Reviewing changes to a nanobody against a Rhizobium MafI family immunity protein

The target was a MafI family immunity protein from an unclassified Rhizobium: MTEIERKISLLAQSFSGKVEQCQIDFAIEYIRYGESRLAFETLCEYICEANADMNLEDFKLILSISYSGFELDPLILIYLAKLVRDVPNSPSA

The starting nanobody, numbered sequentially rather than by an antibody scheme, was: QVQLVETGGGLVQPGGSLRLSCTASGFTSSILAITWYRQAPGKQRELVAVIVIRYGTTNYTDSVRGRFTISRDNTKNMVYLQMNSLKPEDTAVYYCNVGDPNSWGQGTQVTVSS

Modelled complex:
């Protein structure tokens, strides 16, 4: 199991209960067939369709996967960013 | 609702060929990939072949690699699965899918008689 595949699996676990499990399982199955990019993109689409709230760590994980070579459509990234519900304490504020 | 229609199945002898066709309509969002699955009696549905639309790349389960070819007709809204060197173990109902595990067509039966 590669590092990027591990990250995609971790991301999938974070959305258990927020995205239909059948959708998560469907997307993750692509990894077994050498289609990890498709797995990641599909999972992100399901997160958007469900309007599933996420914390900042989930979004950082998405960015980490995307910048590792599975670049997401910028419009999808913008949409996902709007789902972040964490309000961290800002040192500059 | 997505409408999926699979055609081209039939009864064929071992070593024979079939070409399956998939048409999809009624969808309103972009499609990331079109995938063929198959389900034999008493088995779970398994991925056979995928074409990733954005990149034009294809992939296959190991048992069909080199024998099956997924392709897309750019001028029609159709995807094909060319199946060559068919074996009895390829006997199954074949389904296409456009990235939604909750939307399946009726499938098309492929029977390879020994």

All structures and outcomes here were predicted computationally, and none was checked by experiment.

Here's my read on R54Y/G99S: probably a large loss in predicted affinity. In the starting binder, Arg54 in CDR2 grazed target Asp73, and the backbone of Gly99 in CDR3 hydrogen-bonded to target Tyr46. The variant could not be placed reliably, and neither change could be blamed separately. The starting design remained the parent.

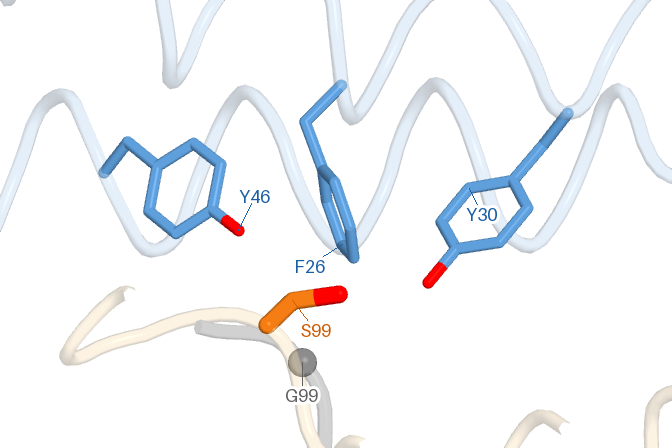
G99S overlaid on the parent's pose, with the old residue gray, the new one orange, and target Phe26, Tyr30 and Tyr46 blue. These views use one predicted model apiece and draw its polar contacts as dashes; the text follows the consensus of the predictions, so the two can differ.

In the R54I variant, the binder's predicted hold on the target was much weaker. Isoleucine removed a positive CDR2 charge near target Asp73, and no dependable pose emerged. Charge may have mattered on this acidic surface, but the arginine's marginal contact did not explain so large a loss.

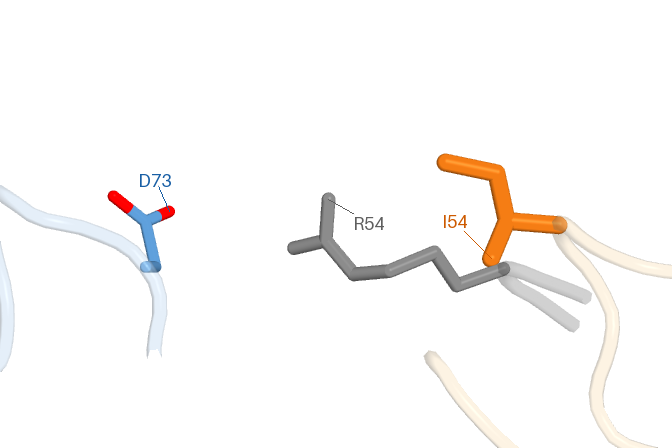
R54I overlaid on the parent's pose near target Asp73.

Against the target, N59K/G99F was predicted to perform far worse than the parent. Binder Asn59 in CDR2 had hydrogen-bonded to the target's Tyr33 backbone and to Glu35, against which it also rested. Lysine may have been too long to reproduce those bonds, or phenylalanine too bulky for the glycine site, but the pose was too uncertain to tell.

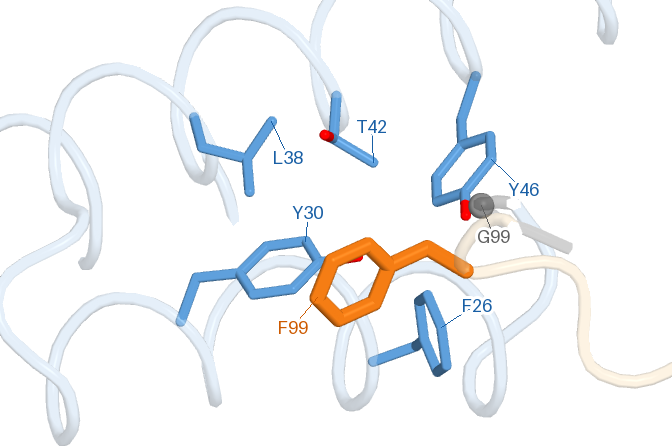
G99F overlaid on the parent's pose among target Phe26, Tyr30, Leu38, Thr42 and Tyr46.

Per the model, T35I/N102K probably impaired recognition of the target severely. Binder Thr35 in CDR1 had only brushed target Tyr30, while Asn102 in CDR3 hydrogen-bonded to target Glu20. Lysine might have seemed a natural partner for that glutamate, yet the pair of changes left no convincing binding arrangement.

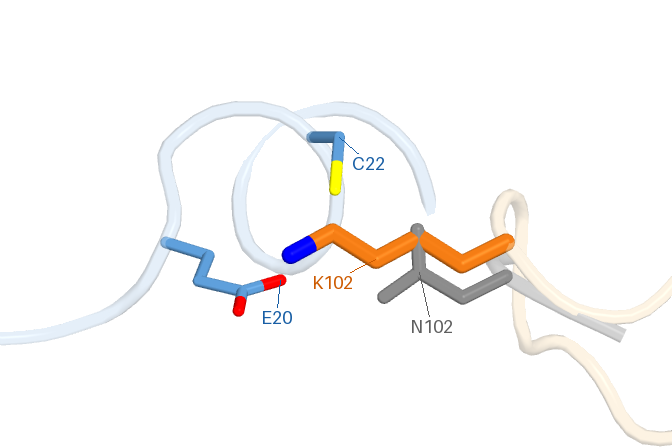
N102K overlaid on the parent's pose beside target Glu20 and Cys22.

The likely effect of L32N/N102S was that predicted binding got weaker. Binder Leu32 in CDR1 had lain against target Glu41, Thr42 and Glu45, and asparagine traded that packing for a hydrogen bond to Glu45. The binder's shorter Ser102 lost the bond to target Glu20, and its framework Thr61 left target Tyr33. The new polar contact apparently did not repay these losses.

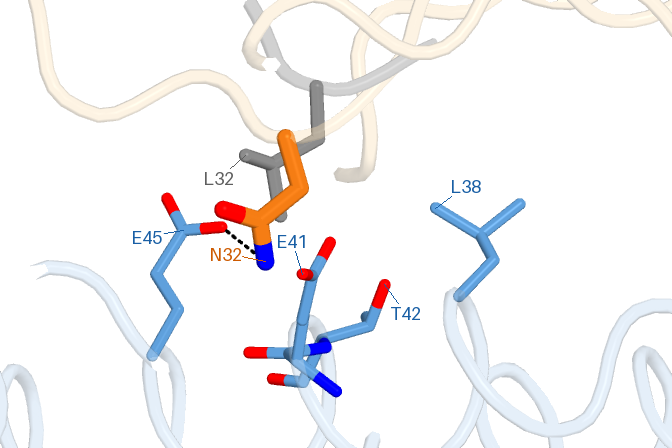
L32N with target Leu38, Glu41, Thr42 and Glu45.

My read on G99Y/P101Y was a steep drop in predicted affinity. Binder Pro101 had nestled against target Cys22, Gln23 and Phe26, close to the CDR3 backbone bond with target Tyr46. Two large rings in place of glycine and proline may have reshaped the loop, though there was no trustworthy pose to confirm it.

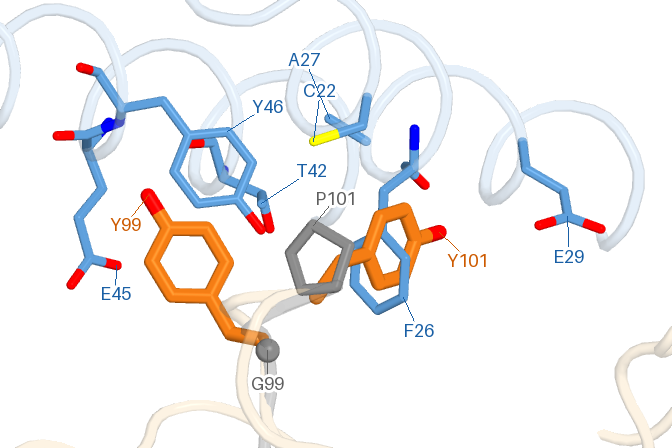
G99Y/P101Y overlaid on the parent's pose near target Cys22, Phe26, Glu45 and Tyr46.

In the S30R variant, the binder's modelled hold on the target was stronger. Ser30 in CDR1 had scarcely reached target Glu45, whereas arginine formed a salt bridge with target Asp73. Binder Thr35 also settled against target Tyr30. A long, positive side chain seemed to suit this acidic patch, and the variant became the parent.

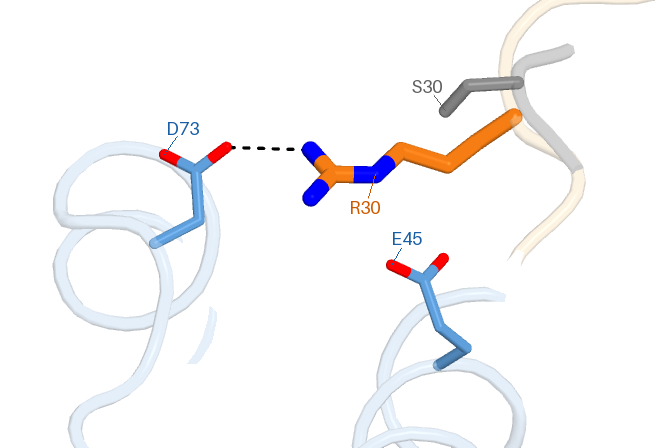
S30R with target Glu45 and Asp73.

Against the target, the Y55D variant performed far worse than the parent in the predictions. Binder Tyr55 in CDR2 had both leaned on target Arg37 and hydrogen-bonded to it. Aspartate could in principle have paired with that arginine, but no reliable pose formed, suggesting that this parent depended on the tyrosine's contacts.

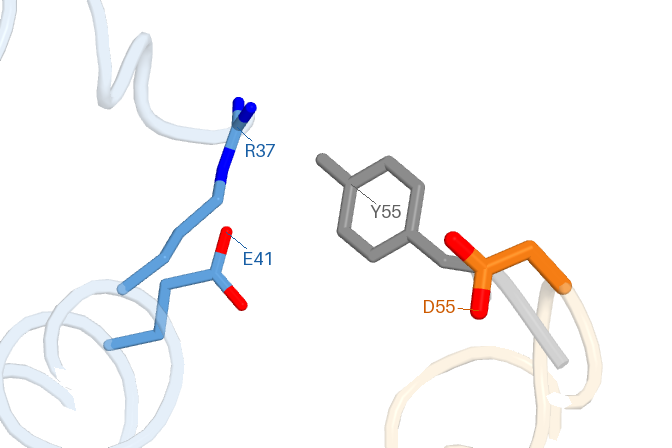
Y55D overlaid on the parent's pose beside target Arg37 and Glu41.

Per the model, V52H/R54K probably enhanced recognition of the target. In CDR2, Val52 had only skimmed target Glu35 and Leu38, while histidine packed against Leu38 and hydrogen-bonded to target Glu41. Binder Lys54 made no lasting contact where arginine had grazed Glu41, and binder Val50 gained packing on target Glu35. Histidine's polar ring plausibly suited this mixed surface, although its effect was not isolated. Both changes were carried forward.

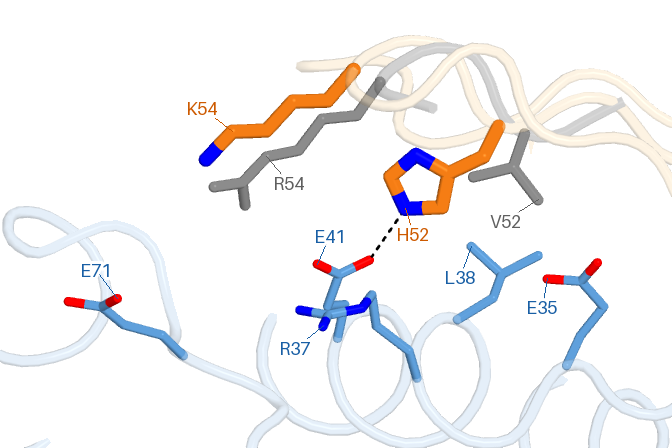
V52H/R54K with target Glu35, Arg37, Leu38, Glu41 and Glu71.

The likely effect of L32I/N97T was that modelled binding got much weaker. Binder Ile32 kept leucine's contacts with target Glu41 and Glu45 and added Leu38, while CDR3 position 97 stayed at the fringe of target Phe26. Binder Thr35 gained a hydrogen bond to target Tyr30, but CDR2 lost His52's packing on target Leu38 and Tyr55's bond to target Arg37. These exchanges did not clearly account for the size of the loss.

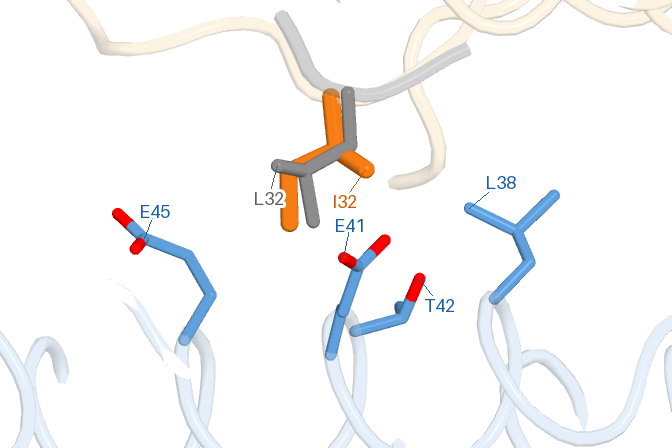
L32I with target Leu38, Glu41, Thr42 and Glu45.

Here's my read on H52R/P101V: probably a loss in computed affinity. Binder Arg52 still touched target Leu38 and turned the hydrogen bond with Glu41 into a salt bridge, and binder Val101 retained proline's partners. However, binder Asn102 lost its bond to target Glu20, perhaps because proline's rigidity had held its neighbor in position.

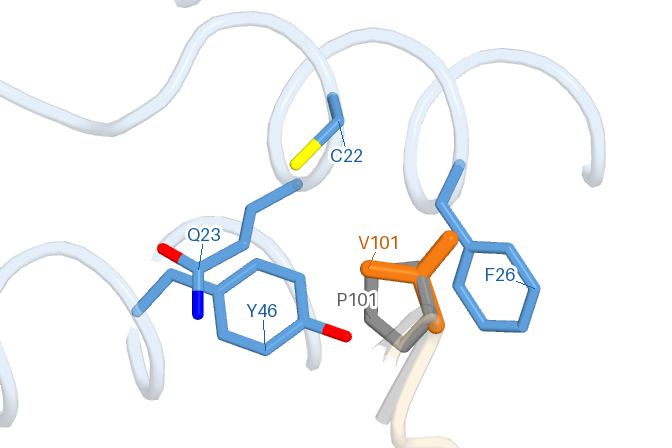
P101V with target Cys22, Gln23, Phe26 and Tyr46.

In the G99Y variant, the computed hold on the target was far weaker. Tyrosine preserved the backbone bond to target Tyr46, packed against Glu45 and Tyr46, and hydrogen-bonded to Glu49, while binder Asn102 let go of target Glu20. The added contacts made the result hard to explain, but a side chain here may have strained CDR3.

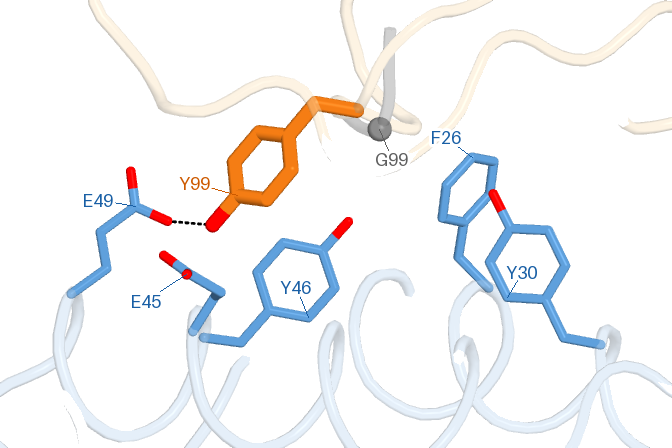
G99Y with target Phe26, Tyr30, Glu45, Tyr46 and Glu49.

Against the target, L32G/P101S was predicted to fare much worse than the parent. The changes removed the CDR1 side chain covering target Glu41 and Glu45 and the CDR3 ring resting on target Cys22, Gln23 and Phe26. No credible pose remained, plausibly because both loops had lost nonpolar surface and gained flexibility.

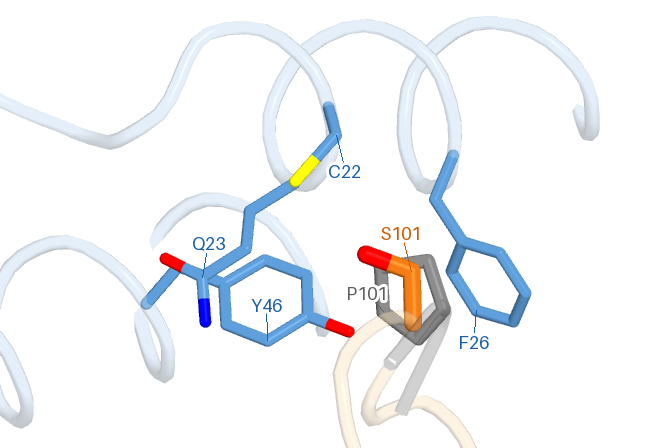
P101S with target Cys22, Gln23, Phe26 and Tyr46.

Per the model, R30G/G99R probably impaired recognition greatly. In this parent, binder Arg30 formed salt bridges with target Glu45 and Asp73 and lay along Glu45 and Ile76; glycine kept only a glancing contact with Glu45. Binder Arg99 bridged to target Glu45 and Glu49 and retained the backbone bond to Tyr46. Salt bridges from CDR3 were apparently no substitute for the parent's arrangement.

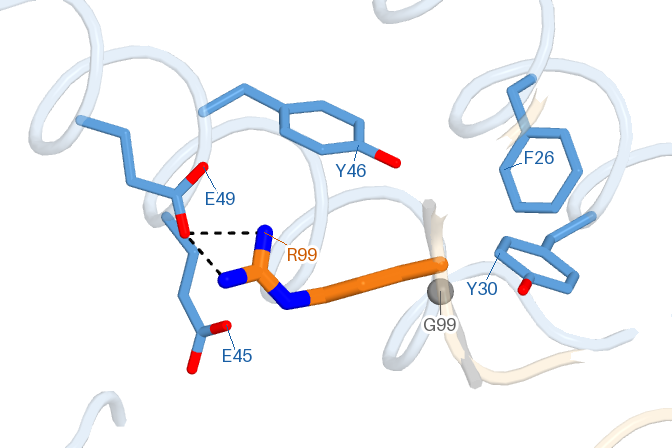
G99R with target Phe26, Tyr30, Glu45, Tyr46 and Glu49.

The likely effect of L32F/Y55D was that predicted binding got stronger. Binder Phe32 covered target Thr42 and Ile76 as well as leucine's partners, Glu41 and Glu45. Binder Ser29 gained a hydrogen bond to target Glu49, and binder Arg30 and Leu47 gained backbone bonds to target Glu45 and Tyr33, respectively. In CDR2, Asp55 gave up target Arg37, and His52 lost target Leu38 and Glu41. Since Y55D alone had been very harmful in an earlier parent, I inferred that the broader ring at 32 reduced reliance on CDR2, though L32F was never tried alone. Both changes entered the parent.

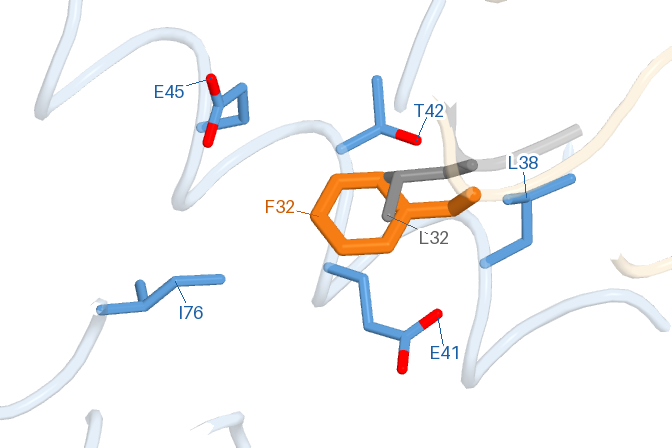
L32F with target Leu38, Glu41, Thr42, Glu45 and Ile76.

My read on S29A/D100P was a probable loss in predicted affinity. Alanine in CDR1 removed the hydrogen bond to target Glu49. In CDR3, Asp100 had hardly met target Phe26 and Tyr46, whereas proline packed against Glu45 and Tyr46 and made a backbone bond to Tyr46. Other gains included a salt bridge from binder Arg45 to target Glu29. However, binder Arg30 lost its backbone bond to target Glu45, and binder Phe32 and Tyr37 came off target Ile76 and Phe26, suggesting a less favorable seating overall.

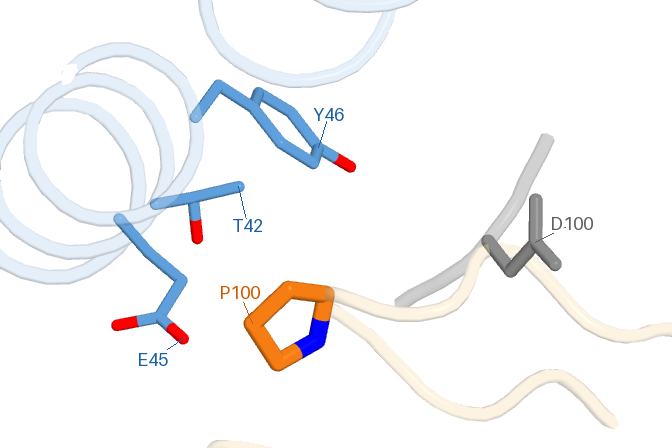
D100P, with the parent overlaid on the variant's pose, near target Thr42, Glu45 and Tyr46.

In the A33V/D100Y variant, the binder's expected hold on the target was weaker. Val33 in CDR1 touched target Leu38 as alanine had, and binder Tyr100 packed against target Tyr46 and Glu49, hydrogen-bonding to the latter. Meanwhile, binder Arg30 lost its backbone bond to target Glu45 and its contact with Ile76, and binder Phe32 left target Glu41. Gains in CDR3 again seemed to come at CDR1's expense.

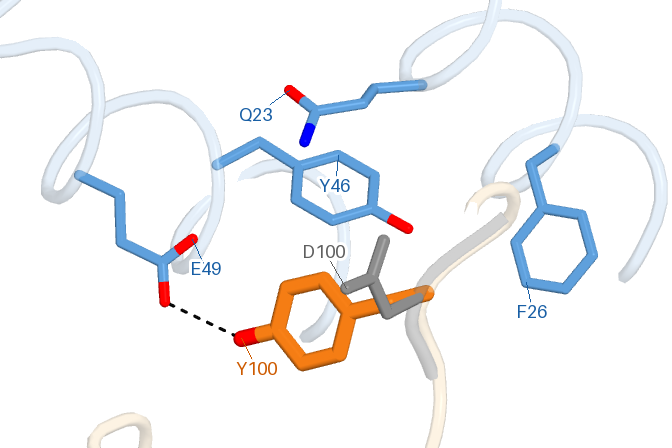
D100Y with target Gln23, Phe26, Tyr46 and Glu49.

The best design carried S30R/L32F/V52H/R54K/Y55D, had a confidently modelled interface, and was predicted to be far better than the start: QVQLVETGGGLVQPGGSLRLSCTASGFTSRIFAITWYRQAPGKQRELVAVIHIKDGTTNYTDSVRGRFTISRDNTKNMVYLQMNSLKPEDTAVYYCNVGDPNSWGQGTQVTVSS

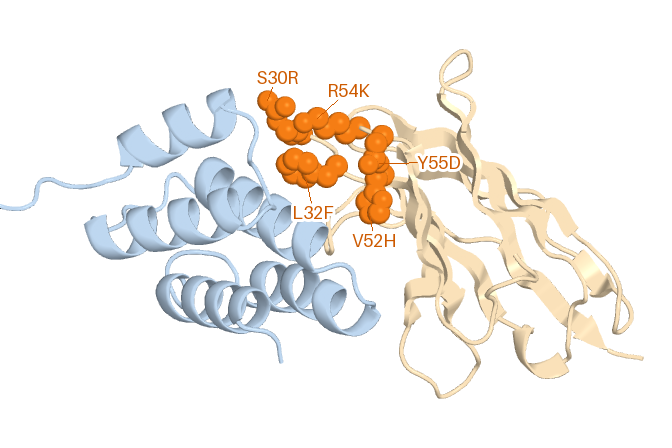
The final complex, with the target pale blue, the binder pale orange and the changed side chains as orange spheres.

The predictions favored a CDR1 fitted closely to the target's acidic surface. That meant a long, positive side chain at binder position 30 reaching target Asp73, an aromatic ring at 32 across target Glu41, Thr42, Glu45 and Ile76, a small hydrogen-bonding residue at 29 for target Glu49, and alanine at 33 against target Leu38. In CDR2, Val50 supplied packing and His52 and Asn59 supplied hydrogen bonds around target Glu35. Position 54 stayed positive in every parent, while Tyr55 was dispensable only in a later design containing Phe32.

The predictions also favored leaving CDR3 as it began, with Gly99 bonded through its backbone to target Tyr46, Pro101 against target Cys22, Gln23 and Phe26, and Asn102 bonded to target Glu20. The framework added nonpolar packing, with Tyr37 and Trp104 on target Phe26 and Leu47 on target Tyr30 and Tyr33. The clearest change to avoid was replacing Gly99. Variants that shrank position 32 or altered positions 100 to 102 also fared worse, though always with another change present, and extra contacts were a poor guide whenever they involved disturbing CDR3.